# A nanobody against a Bacteroidales deaminase-reductase domain protein

The target was a bacterial bifunctional deaminase-reductase C-terminal domain-containing protein from Bacteroidales.

Target sequence: MSKIKAHVAISLDGYIAHTDGETNWIPGELAKEISEIHQTSEILLAGFNTYEAIFEQCAGSWPYKNTYVISHHDFSALANKNLQFLFCDQFEQISTLKKEAAGDISVIGGGNLITFLLNNGLLDELNLYIVPVLLGDGIRFLGKTYDVNVKSSKTEEYKGTTKICYILN

Starting nanobody, numbered sequentially along the chain: EVQLVESGGGVVQPGGSLRLSCVASRIIVSKHVIAWYRQTPGNQRDWLATILTRGGTIYADSVKGRFTVSRDNAKNTVYLQMNSLRPEDTALYYCRDWNSGYWGQGTLVTVSS

The predicted pose of the binder on its target:
């Protein structure tokens, strides 16, 4: 069964983006590496707000392949060879992707999707890159407060950040 | 309940232009994904263009370069600017709020000489 993994840059005060979705505070080397992980993943998961932010940042072009966008509404008219939109039975559809995928699944974000995956026991690994910056306001890493126990963790210094890898399932 | 009211349809000669309006009620139009569709008799509604909450626009290949979707947040209105109109653009045009699934009533566009 394939693993679902997230790679998330986070501010010291718990944000993953400014309120408008800007991520210019993330060091360029780290942003490039995370983008490369997403580029090379067999399957990519994104929430709709994350899809919109990346679509705008990339001048109306989607830069990844094999992406499934998770939404609460039917956006299937936007689908193409690189993008599918899942709006019903999200737990069952994501569970099927895990069972059928030949390689691991990466999550681009955002916080609501990561929260959904955590609450449903679907996220296997969480890689946090703690950037030494305070944003003061922004998009929270996680939605509602949860008691999430980890199996193990590994901490290292990584390109001016503190990287923590949590194994969840 | 969400209400969408289209207007601006009419009769125009080939090569002409029209601007359609979709006025929304009970939603803030800039916080919803709004799309334009058209329908000819006996056919399903065809998607034409979408404006995302952040203002990004996406077009079907059949209208790309001729149609432009835009939004005026102060008037809570989405527009479809239609240029270089052709007889095959004759249809009933609808806006749809993808977040709620609600449709407008439609506005008729006829392109004929």

All structures and binding changes described here were predicted by computer, not measured at the bench.

## Step 1: p.Gly56Ser

The edit p.Gly56Ser, in the binder's CDR2, was favored by the calculation. Glycine had only grazed the target's helical Phe55, whereas serine rested against it. A small side chain probably supplied contact surface that glycine lacked. Ser56 entered the working design.

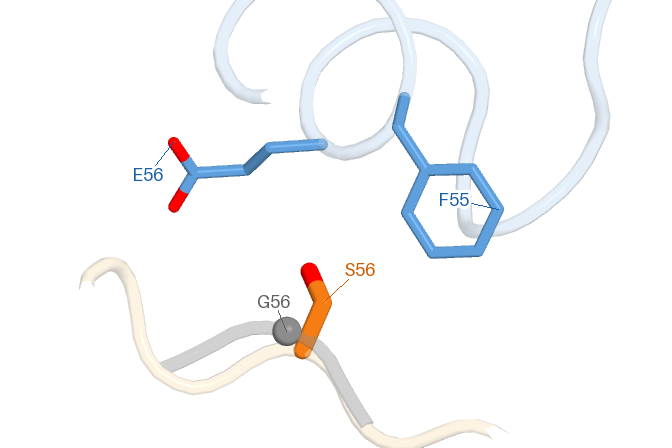
The p.Gly56Ser edit beside target Phe55 and Glu56, with the old side chain gray, the new one orange and target residues blue. In every panel, a dashed line is a polar contact in that particular model; a bond that most other predictions lack is treated as absent in the text.

## Step 2: p.Asn99Lys

With p.Asn99Lys in CDR3, the modelled interaction got weaker. Both residues lay against the target's loop residue His73 and formed a backbone hydrogen bond with it, so the contacts did not explain the loss. Asn99 stayed.

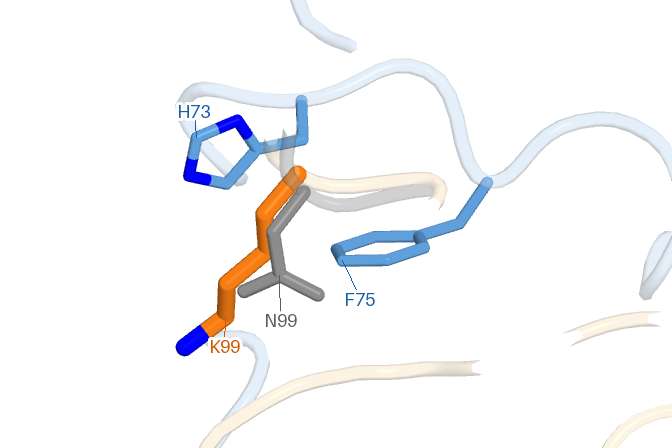
The p.Asn99Lys edit with target His73 and Phe75.

## Step 3: p.Val33Phe

In CDR1, p.Val33Phe was strongly disfavored by the calculation. Valine had nestled against two target aromatics, Phe48 and Phe75, but the phenylalanine variant could not be placed on the target with confidence. Although a ring suits such neighbors chemically, this site may have required valine's particular shape. The edit was dropped.

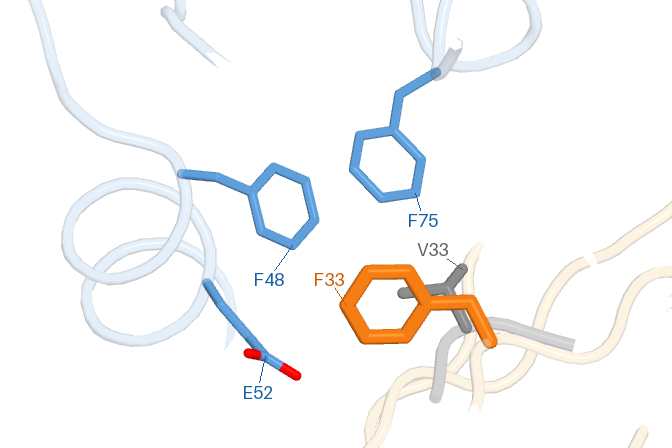
The p.Val33Phe edit with target Phe48, Glu52 and Phe75.

## Step 4: p.Val33Ile

At the same position, p.Val33Ile was expected to hurt binding badly. Valine's contacts with target Phe48 and Phe75 gave way to an uncertain model of the complex. Isoleucine is also hydrophobic and beta-branched, with just one more carbon, which suggested very little tolerance for a change of shape. Val33 was kept.

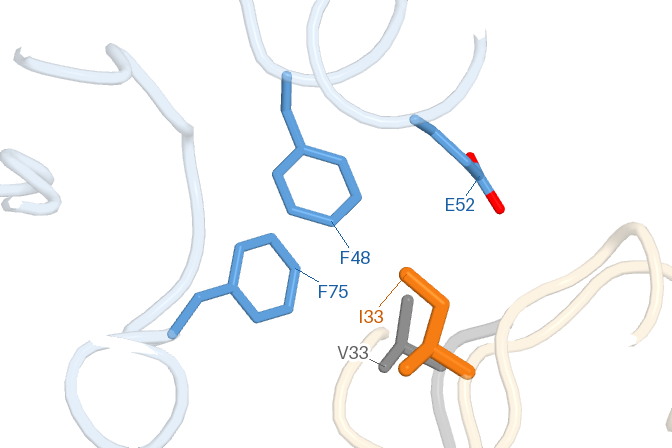
The p.Val33Ile edit with target Phe48, Glu52 and Phe75.

## Step 5: p.Arg54Lys

The calculation disfavored p.Arg54Lys in CDR2. In the working design, arginine lay along the target's helical Glu52, Ala53 and Glu56 and formed a salt bridge with Glu56. Lysine only brushed the two glutamates and made no bridge. Positive charge alone was apparently insufficient without arginine's reach and broad guanidinium group, and Arg54 remained.

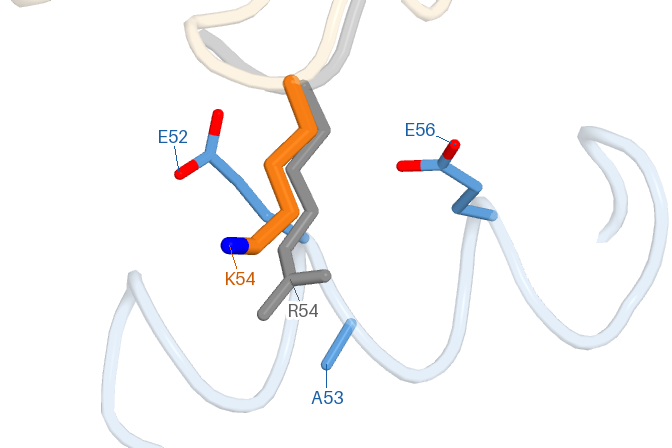
The p.Arg54Lys edit with target Glu52, Ala53 and Glu56.

## Step 6: p.Arg54Tyr

The modelled interaction became much weaker with p.Arg54Tyr. No reliable arrangement of the complex emerged, so the new contacts could not be read. A neutral, rigid ring was presumably a poor substitute for a flexible cation paired with target Glu56. The working design was unchanged.

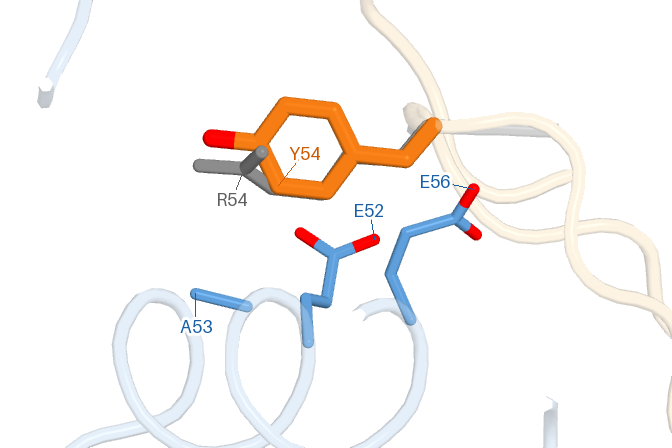
The p.Arg54Tyr edit with target Glu52, Ala53 and Glu56.

## Step 7: p.Thr53Ile

The CDR2 edit p.Thr53Ile was expected to hurt binding. Threonine had pressed against target Glu52 and made two hydrogen bonds to it, one involving the backbone. Isoleucine, which has no hydroxyl, kept only the backbone bond. Elsewhere, binder Arg54 gained a backbone hydrogen bond to Glu52, while binder Thr50 lost contact with target Leu78. The new bond evidently did not offset the losses, and Thr53 was retained.

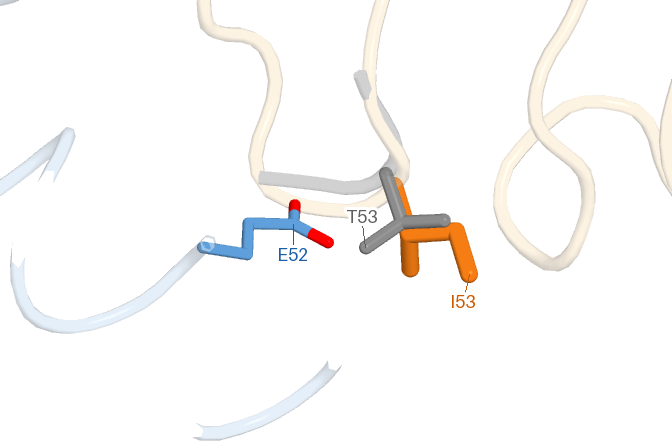
The p.Thr53Ile edit with target Glu52.

## Step 8: p.Ile58Val

With p.Ile58Val in CDR2, the modelled interaction got stronger. Both side chains touched the target's hydrophobic Phe55 and Leu78. The smaller one may have fitted more comfortably, though the contacts themselves showed no reason for the gain. Val58 joined Ser56 in the working design.

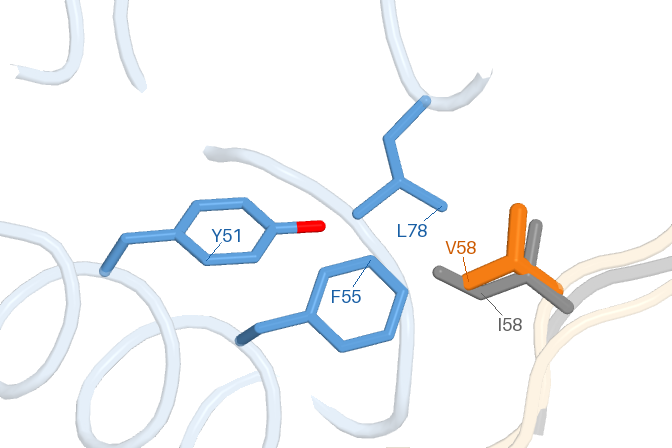
The p.Ile58Val edit with target Tyr51, Phe55 and Leu78.

## Step 9: p.Val33Pro

The calculation strongly disfavored p.Val33Pro in CDR1. Proline still met target Phe48 and Phe75, but binder Thr50 lost its contact with target Leu78. Proline restricts the backbone and lacks an amide hydrogen, so it may have disturbed the surrounding structure. As with the larger replacements, hydrophobic character did not seem enough, and valine stayed.

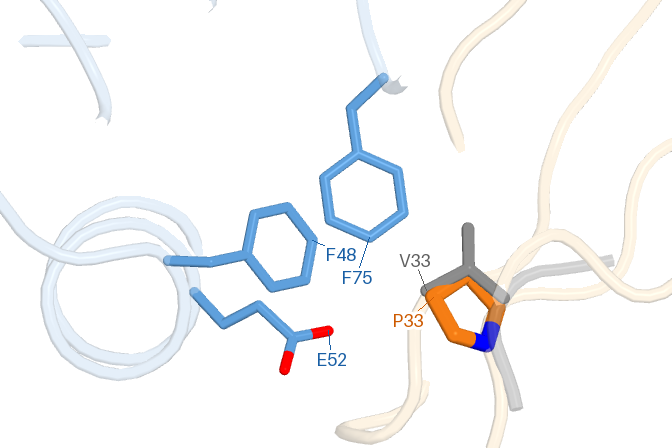
The p.Val33Pro edit with target Phe48, Glu52 and Phe75.

## Step 10: p.Arg54Gly

In CDR2, p.Arg54Gly was expected to hurt binding severely. Glycine made only glancing contact with target Glu52 and Glu56, giving up arginine's salt bridge and its packing along the helix. Losing both charge and contact surface plausibly explained a larger penalty than lysine's. The edit was discarded.

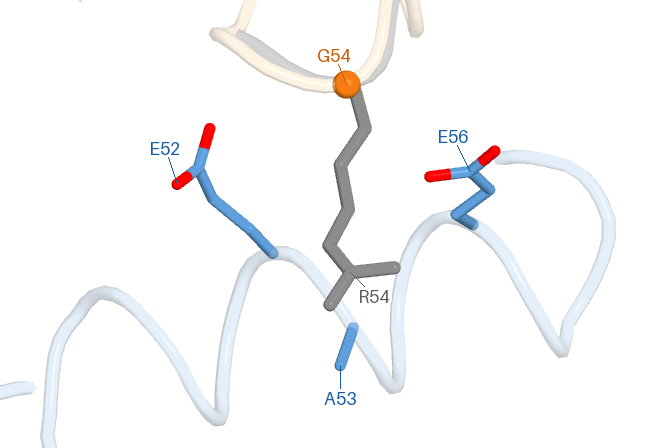
The p.Arg54Gly edit with target Glu52, Ala53 and Glu56.

## Step 11: p.Leu52Val

The CDR2 edit p.Leu52Val made the modelled interaction far weaker. Leucine had sat against target Glu52 and Phe55, while the valine variant yielded no trustworthy binding geometry. Valine is shorter and branches nearer the backbone, so it may have been unable to fill the same space. Leu52 remained.

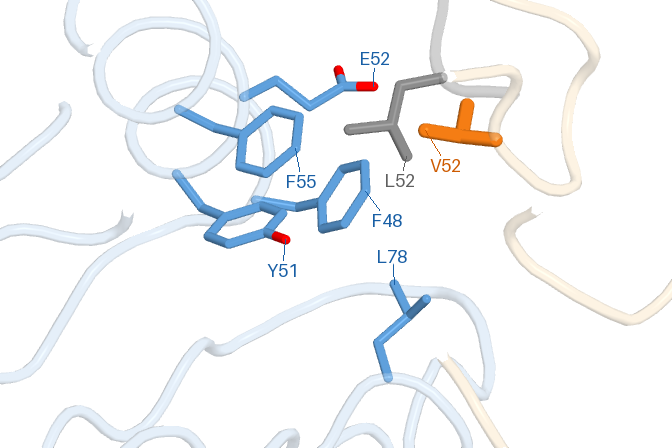
The p.Leu52Val edit with target Phe48, Tyr51, Glu52, Phe55 and Leu78.

## Step 12: p.Arg54Lys

Tried on a working design that now carried Val58, p.Arg54Lys was again disfavored by the calculation. This time lysine lay against target Glu52 and Ala53, but it still lacked arginine's salt bridge to Glu56. That shared absence pointed to the bridge as an important part of arginine's contribution. Arg54 was kept.

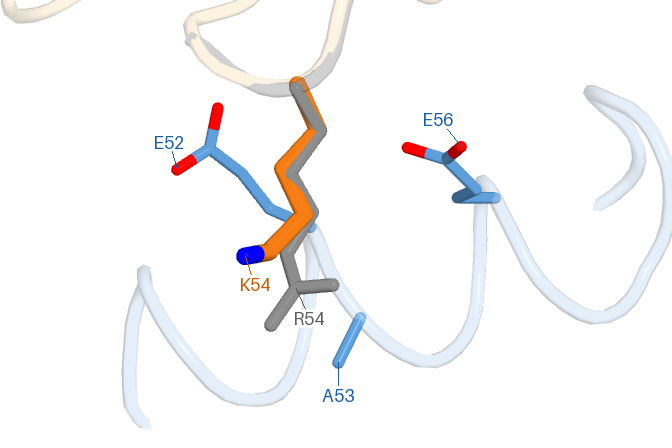
The p.Arg54Lys edit with target Glu52, Ala53 and Glu56.

## Step 13: p.Ser56Asn

The modelled interaction weakened with p.Ser56Asn in CDR2. Asparagine preserved serine's contact with target Phe55 and also reached target Glu56, without a hydrogen bond. The larger amide may have crowded the glutamate that paired with binder Arg54, although the contacts did not establish this. Ser56 stayed.

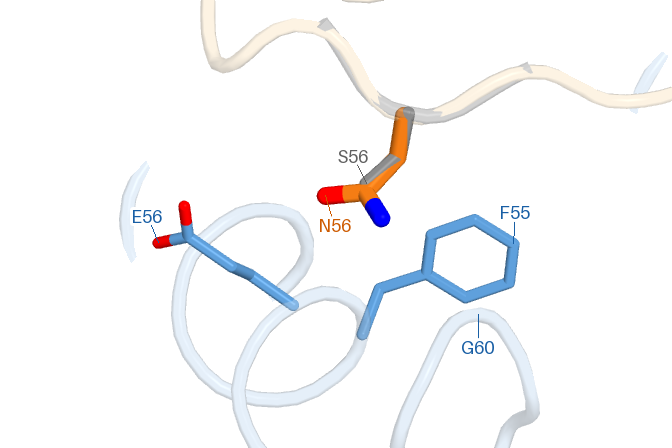
The p.Ser56Asn edit with target Phe55, Glu56 and Gly60.

## Step 14: p.Thr50Asn

In CDR2, p.Thr50Asn was heavily disfavored by the calculation. Threonine had leaned on target Leu78, and with asparagine the binder's placement became uncertain. Threonine offers a methyl group to a hydrophobic neighbor, which a polar amide probably could not replace. Thr50 was retained.

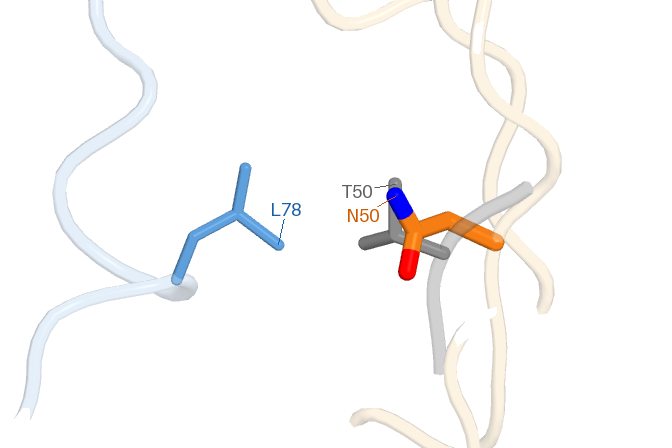
The p.Thr50Asn edit with target Leu78.

## Step 15: p.Trp98Ile

The CDR3 edit p.Trp98Ile was expected to help binding. Tryptophan had spanned target Phe75, Ala77 and Leu78, whereas isoleucine touched only Phe75. The reduced contact did not itself explain the gain, but a compact hydrophobic side chain may have settled more easily beside this target loop. Ile98 entered the working design.

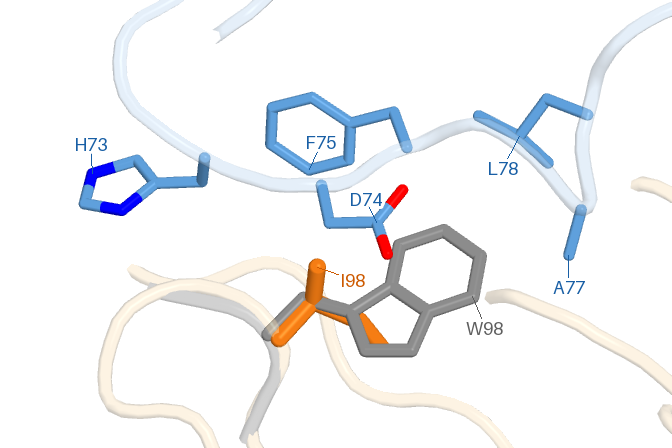
The p.Trp98Ile edit with target His73, Asp74, Phe75, Ala77 and Leu78.

## The resulting design

The best design overall carried p.Gly56Ser + p.Ile58Val + p.Trp98Ile. Its modelled interaction was much stronger than that of the starting nanobody, although the predicted interface was only moderately confident.

Final sequence: EVQLVESGGGVVQPGGSLRLSCVASRIIVSKHVIAWYRQTPGNQRDWLATILTRGSTVYADSVKGRFTVSRDNAKNTVYLQMNSLRPEDTALYYCRDINSGYWGQGTLVTVSS

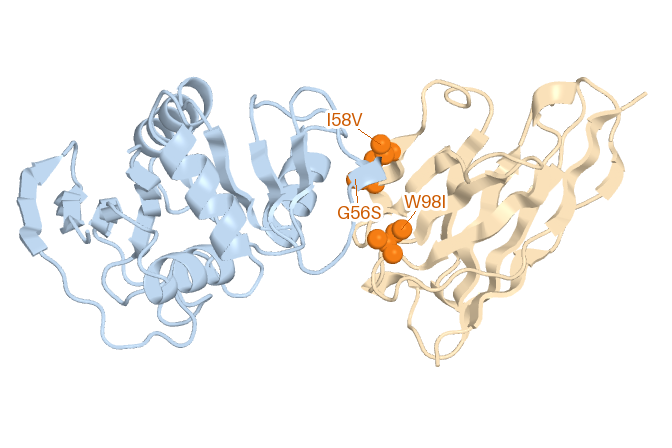
The whole final complex, with the target pale blue, the binder pale orange and side chains that differ from the start shown as orange spheres.

## What this target wants from a binder

The predictions favored an interface carried largely by CDR2, with polar partners for the target's acidic helix. Binder Thr53 supplied a hydroxyl for target Glu52, and binder Arg54 a salt bridge to target Glu56. Isoleucine at 53 and lysine, tyrosine or glycine at 54 were all disfavored.

The target's hydrophobic residues appeared to call for closely matched shapes: binder Val33 against Phe48 and Phe75, Leu52 against Phe55, and Thr50 against Leu78. Every replacement tried at these three binder positions carried a large predicted penalty, even the conservative ones.

Around these, the calculation preferred compact binder side chains: Ser56 beside target Phe55, Val58 against Phe55 and Leu78, Ile98 against Phe75, and Asn99 rather than lysine at His73. Framework Trp47 touched target Ala77 but was never varied. Overall, the predictions favored preserving the polar pairings and the closely fitted core, and avoiding bulk added merely to touch more of the target.